Tuning a nanobody against an actinomycete redoxin domain

The chemical problem at this site is that greasy and charged groups sit side by side. The target, a redoxin domain-containing protein from Actinomycetes, presents valines, alanines and a tryptophan among arginines and aspartates, and a binder has to cover the former while paying for any water it strips from the latter. All structures and binding effects here came from computation, with no experiment behind them.

Target sequence: IRGLHCPVCRKQLSELDKRLTDLREAGVGRVVAVSMESAERSAQLVEQWHLDNLPVAHGLSEEAARDWGLHLSHAIKDGEPDVFNEPGMFVLDQDGTLFWSSVASMPFGRPAVDDLIAGLRFVQKHDYPARGAA

Starting nanobody: QVQLQESGGGLVQAGGSLRLSCAASGSISDGMLVDWDRQAPGKQRELVATIQDADNITYADSVKGRFTISRDNAKNTVYLQMNSLKPEDTAVYYCNAYNIYSRRNARFYWGQGTQVTVSS

The two are predicted to dock like this:
Amino acid sequence: IRGLHCPVCRKQLSELDKRLTDLREAGVGRVVAVSMESAERSAQLVEQWHLDNLPVAHGLSEEAARDWGLHLSHAIKDGEPDVFNEPGMFVLDQDGTLFWSSVASMPFGRPAVDDLIAGLRFVQKHDYPARGAA
Amino acid sequence: QVQLQESGGGLVQAGGSLRLSCAASGSISDGMLVDWDRQAPGKQRELVATIQDADNITYADSVKGRFTISRDNAKNTVYLQMNSLKPEDTAVYYCNAYNIYSRRNARFYWGQGTQVTVSS
């Protein structure tokens, strides 16, 4: 996620926080949100957005964000960090093999939580393999 | 490679306390997340607590106020202090660690588990 300055991130994480059981039933045993935010700003984010159940990690480095294939942005207004990652979603197997990814250069155009859960249920029901590996 | 070893499980009466330890044989970086799961007989594995650092901890609703997770990086060990134990807390408790700060090292490490049994 982009960070505390992002209302779209707030909406997405608030929904995910309420849907963790659905994700587990769809085969996802662990969900974590991650940002380049400082510890302090990440704690404010968790408190202000009432994320009581979703683990939120902080301190993603610029190098790590680029290694994941995330886009980075510089601040364009007050209240934004000097540099921060744009959105990305990664579903991994336990050994770290990528199963599903979605990366955006804008705060918009993320997988809807309902679409993610429906897709994961399909994968589970049909033993559907990872795609996009060619 | 990081290897995780749980210890501190056992039999305890309801209302009692136990402290679980998760010792790592490899280096656990400050940025690595560590959690405790549990699995009761016939039930799904559930997340109990997650820690990144002292200011970033998440608990399951069922254990809030009774369990405390903590991390000692100098000893490369994570602890779960379990107070006011109930029979419903009976489960195998697993320690997990994962690194999301390196794409190449993004994998789960898990231990063998330690049995906690709470008698009425």

Numbering runs sequentially along each chain, with no antibody scheme. Every change was made in the binder and compared with the best design so far, called the reference.

Trial 1. The change was D to A at position 35 in CDR1, where the aspartate formed a salt bridge with target R30. It improved predicted binding and became part of the reference. The alanine only grazed that arginine, but binder N96 gained a hydrogen bond to it. Since binder D37 also paired with target R30, a second carboxylate may have cost more to dehydrate than it returned.

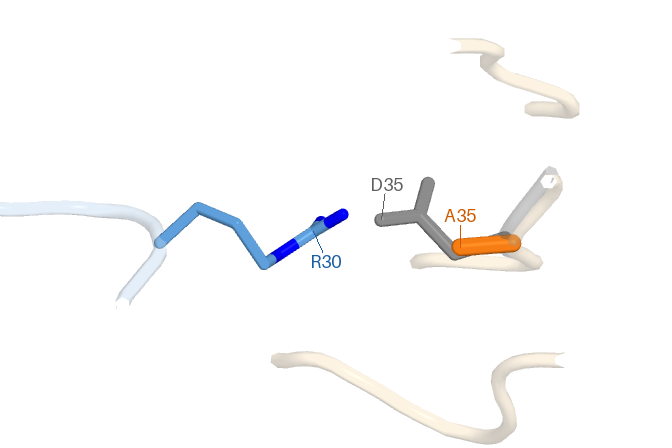
D to A at position 35 beside target R30, with the old side chain gray, the new one orange and target residues blue, as in all close-ups. Each close-up shows one of several predicted models, with close polar atoms joined by dashes; the discussion ignores those that don't recur across predictions.

Trial 2. Next came Y to F at position 101 in CDR3. The tyrosine hydrogen-bonded to the backbone of target H58 and lay against target H58, G59 and L60. Introducing phenylalanine left predicted affinity about the same, and the reference stood. The ring still met target G59 and L60 without the hydrogen bond, suggesting that the hydroxyl had brought little net benefit.

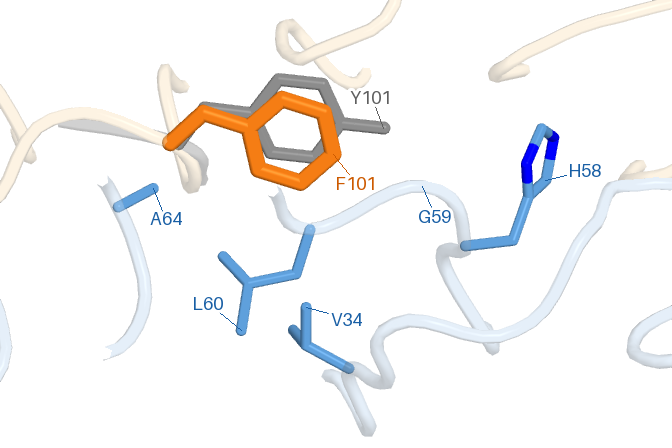
Y to F at position 101, with target V34, H58, G59, L60 and A64.

Trial 3. This was N to F at position 56 in CDR2, whose asparagine hydrogen-bonded to the backbone of target V56 and touched target H58. Basically, the change pushed predicted binding upward, and it was kept. The ring contacted both those residues and reached target A39, S42 and A43 on a helix. Such small side chains leave room for a flat hydrophobic group, and covering them probably outweighed the lost hydrogen bond. Binder Q44 also gained a hydrogen bond to target T21.

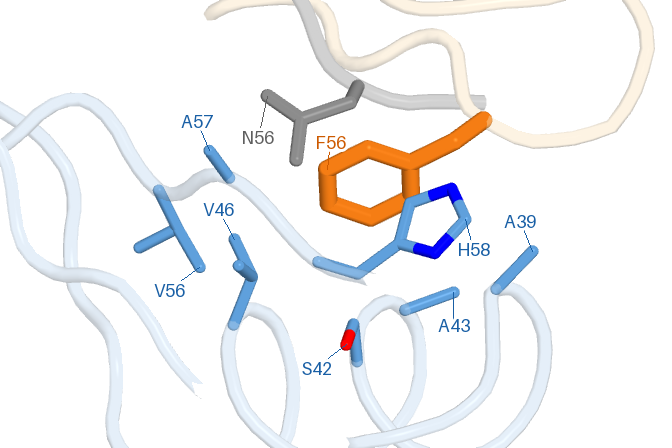
N to F at position 56, with target A39, S42, A43, V46, V56, A57 and H58.

Trial 4. Two CDR3 changes came together, Y to M at position 98 and Y to F at position 101. The first tyrosine rested on target V32 and P55; the second touched target G59 and L60 and hydrogen-bonded to the backbone of target H58. The variant's predicted engagement with the target intensified, and both changes entered the reference. Binder M98 added target R30 to the old contacts, while binder F101 now lay against target V34, H58 and L60. Flexible methionine may have fitted this largely nonpolar surface better than a rigid ring. The phenylalanine had been neutral alone, but on an earlier reference, so neither change could claim the credit.

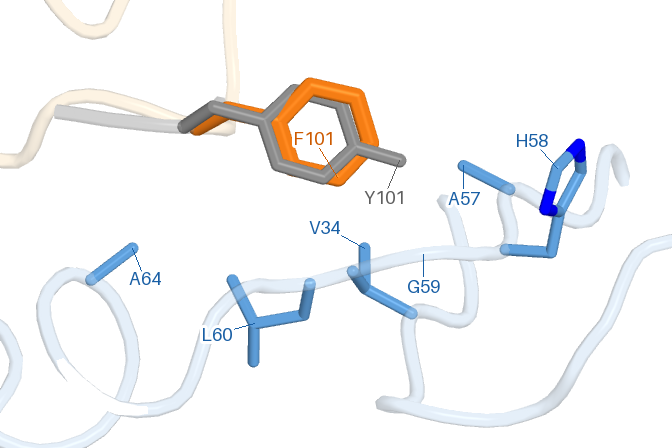
Y to F at position 101, with target V34, A57, H58, G59, L60 and A64.

Trial 5. The change was A to E at position 106 in CDR3, where the alanine sat against target W68. The predicted binding outlook was strongly negative, and the alanine stayed. Glutamate found no stable partner, the binder shifted on the target, and framework contacts with target T21 and N53 disappeared. A methyl group can nestle against a tryptophan, whereas a longer, charged side chain probably could neither fit nor stay hydrated there.

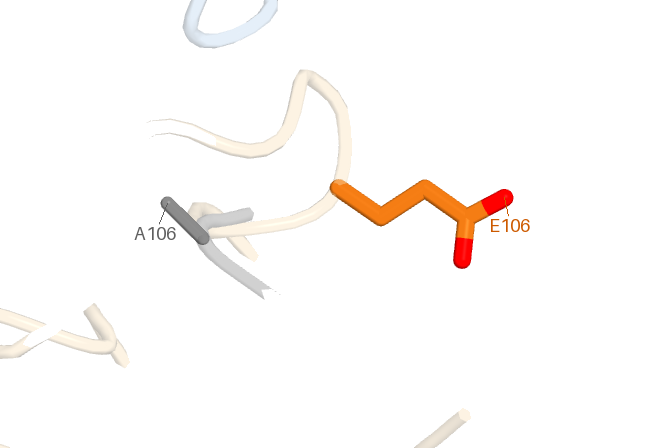
A to E at position 106, with the old binder superimposed on the new pose and no target residue near enough to draw.

Trial 6. This trial made F to R at position 56, where the ring covered target A39, S42, A43, V56 and H58. The change weakened predicted binding and was dropped. Arginine retained only target V56 and H58, leaving the helix uncovered much as asparagine had. Length alone apparently could not replace a ring, and none of these neighbors offered a negative charge for arginine to pair with.

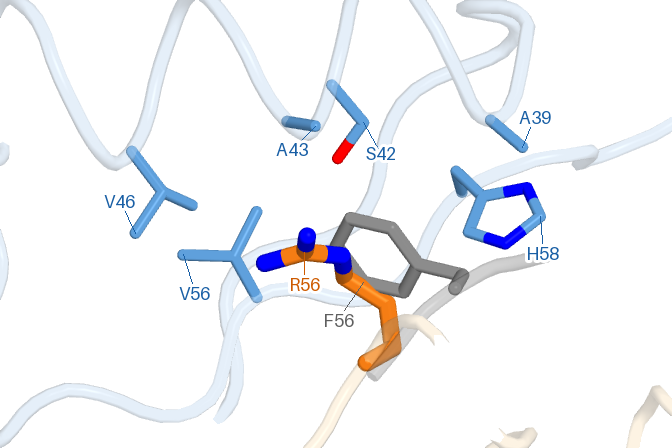
F to R at position 56, with target A39, S42, A43, V46, V56 and H58.

Trial 7. Here it was F to W at position 108 in CDR3, where phenylalanine leaned on target R30 and V32. Introducing tryptophan decreased predicted affinity, so the reference held. The larger ring touched the same two residues, while binder M98 lost contact with target R30 and P55 and the framework hydrogen bonds rearranged. The extra bulk may have disturbed its neighbors without reaching anything new.

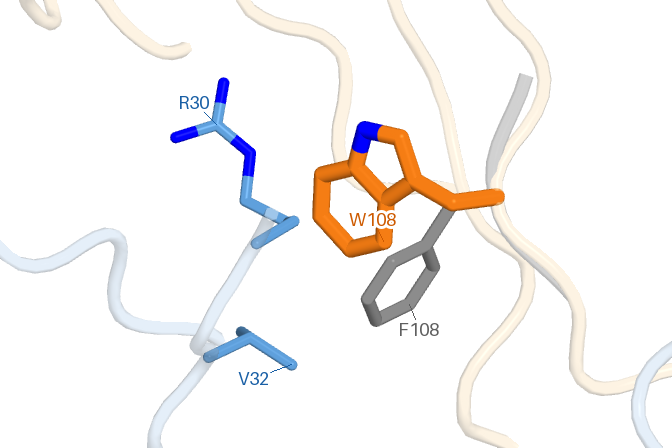
F to W at position 108, with target R30 and V32.

Trial 8. The change was R to K at position 107 in CDR3, whose arginine only brushed target Q94 and D95. It moved predicted binding essentially nowhere and was not kept. Lysine rested against target D95 without forming a salt bridge. At what looked like the rim of the interface, one long cation seemed as good as the other.

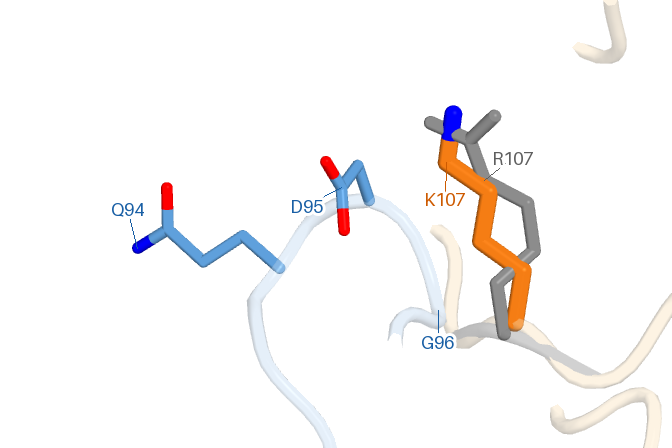
R to K at position 107, with target Q94, D95 and G96.

Trial 9. This paired M to E at position 98 with R to K at position 103, both in CDR3. The methionine touched target R30, V32 and P55, while the arginine lay along target D67 and W68 and hydrogen-bonded to the backbone of target G96. Predicted engagement faded sharply, and both changes were discarded. The variant could not be placed on the target reliably, so there were no new contacts to read. A carboxylate against valine and proline could have been costly, as could losing arginine's flat guanidinium beside a tryptophan, but the two effects could not be separated.

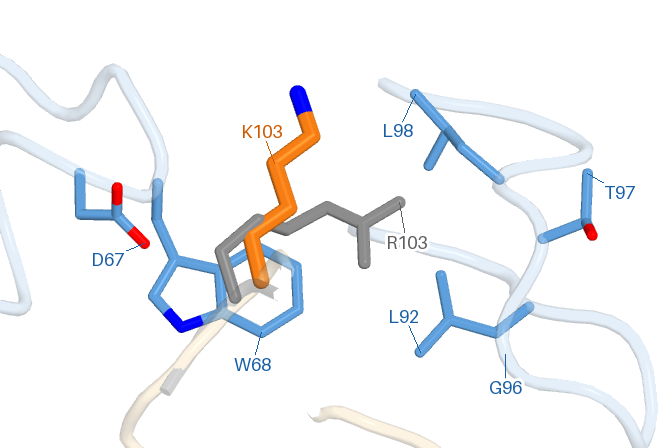
R to K at position 103, with target D67, W68, L92, G96, T97 and L98.

Trial 10. The changes were L to W at position 33 in CDR1 and D to N at position 53 in CDR2. The leucine touched target A57, and the aspartate hydrogen-bonded to target H58. The predicted outlook for binding was much poorer, and neither was kept. Tryptophan spread over target R30, V32, P55 and A57, while the new asparagine hardly reached target H58. Binder M98 also lost target R30. The tryptophan may have crowded an already occupied surface, the lost hydrogen bond may have mattered, or both.

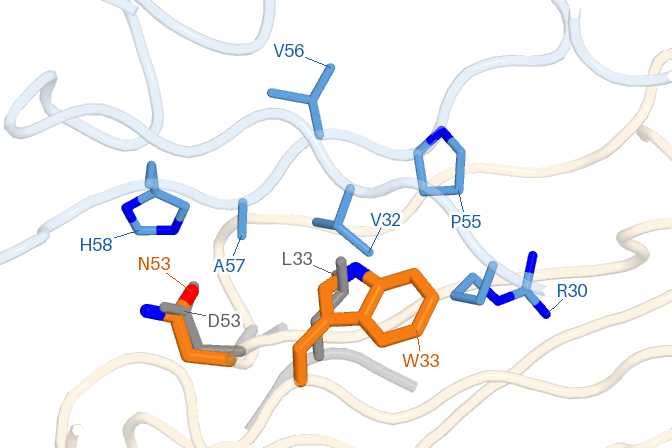
L to W at position 33 and D to N at position 53, with target R30, V32, P55, V56, A57 and H58.

Trial 11. This was F to E at position 108, replacing the ring that met target R30 and V32. It had no clear effect on predicted binding, and the phenylalanine remained. Glutamate touched target R30 alone, with no salt bridge despite the opposite charges. The ring therefore looked dispensable, although new framework hydrogen bonds to target R24 and G29 may have offset its loss.

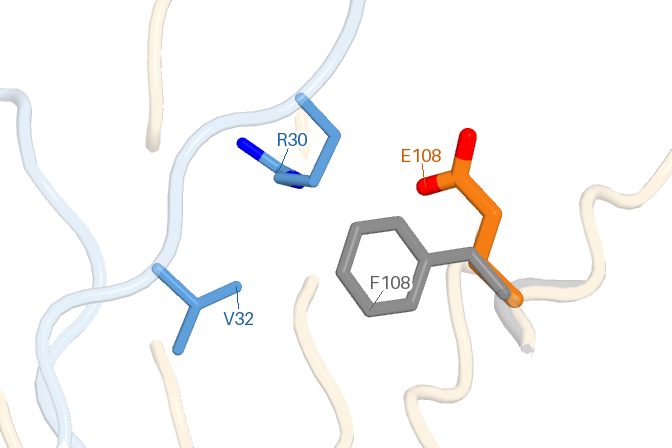
F to E at position 108, with target R30 and V32.

Trial 12. Next was F to Y at position 56, where the ring spanned target A39, S42, A43, V56 and H58. Introducing tyrosine left predicted affinity roughly unchanged, so the reference stood. It preserved all those contacts and added a hydrogen bond to the backbone of target V56. The ring probably did the work, with the new bond merely replacing one to water.

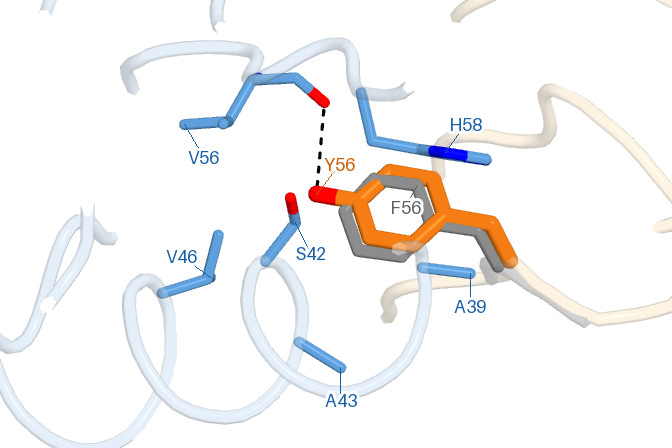
F to Y at position 56, with target A39, S42, A43, V46, V56 and H58.

Trial 13. This combined F to W at position 56 with R to N at position 103. The phenylalanine covered target A39, S42, A43, V56 and H58; the arginine contacted target D67, W68 and the backbone of G96. Together the changes pushed predicted binding downward and were dropped. Tryptophan kept the ring's contacts, adding target V46 and a hydrogen bond to the backbone of target V56. Asparagine still touched target D67 and W68, but its hydrogen bond went to the backbone of D67 instead of G96. The shorter reach at position 103 was a plausible cause, though an oversized ring at position 56 could not be excluded.

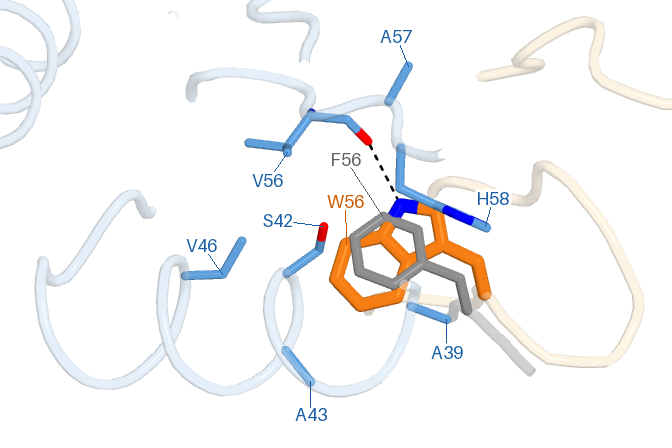
F to W at position 56, with target A39, S42, A43, V46, V56, A57 and H58.

Trial 14. The change was L to V at position 33, where leucine rested on target A57. Predicted engagement remained about steady, and the leucine stayed. The shorter valine scarcely reached that alanine, which suggested that this contact contributed little.

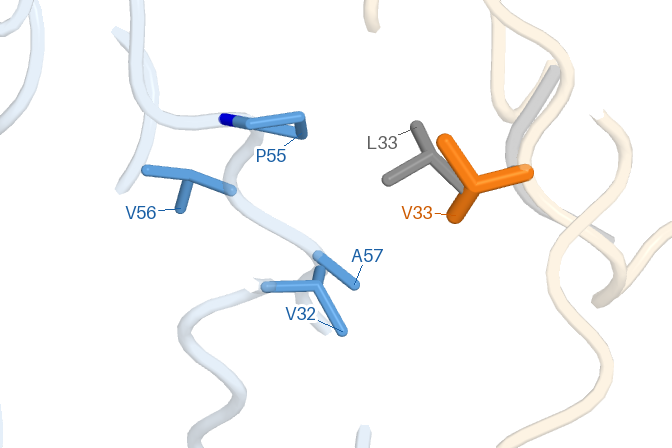
L to V at position 33, with target V32, P55, V56 and A57.

Trial 15. This trial made F to V at position 108, again removing the ring from target R30 and V32. The predicted binding outlook was about neutral, and the reference was retained. Valine contacted only target R30, while binder R45 gained hydrogen bonds to target R24 and G29. With valine and glutamate tolerated and tryptophan penalized, this position seemed more sensitive to excess size than to polarity.

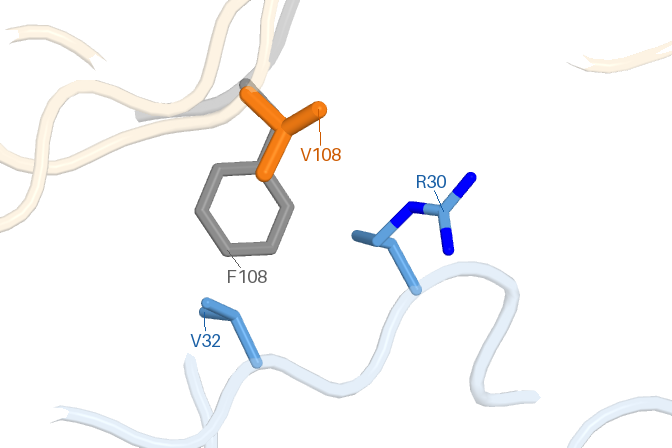
F to V at position 108, with target R30 and V32.

The best design overall came from trial 4, carrying D to A at position 35, N to F at position 56, Y to M at position 98 and Y to F at position 101. It was predicted to bind far better than the start, with a confidently modelled interface.

Final nanobody: QVQLQESGGGLVQAGGSLRLSCAASGSISDGMLVAWDRQAPGKQRELVATIQDADFITYADSVKGRFTISRDNAKNTVYLQMNSLKPEDTAVYYCNAMNIFSRRNARFYWGQGTQVTVSS

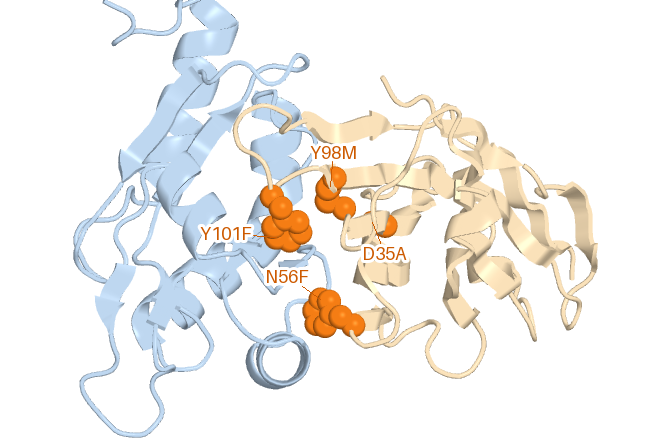
The whole final complex, with the target pale blue, the binder pale orange and side chains that differ from the start as orange spheres.

For this target, the predictions favored phenylalanine or tyrosine at binder position 56 to cover target A39, S42 and A43, and a small uncharged residue at position 106 against target W68. Binder M98 and F101, favored as a pair, joined the untested I100 in covering the nonpolar surface of target V32, V34, P55 and L60. Around target R30, the preferred arrangement kept the salt bridge from binder D37 and placed alanine at position 35. Binder D53 and R103 looked prudent to preserve for their hydrogen bonds, although neither was changed alone. Binder positions 33, 107 and 108 tolerated some substitution. The things to avoid, by these predictions, were arginine at position 56, glutamate at 106, tryptophan at 108 and, less certainly, glutamate at 98 or tryptophan at 33.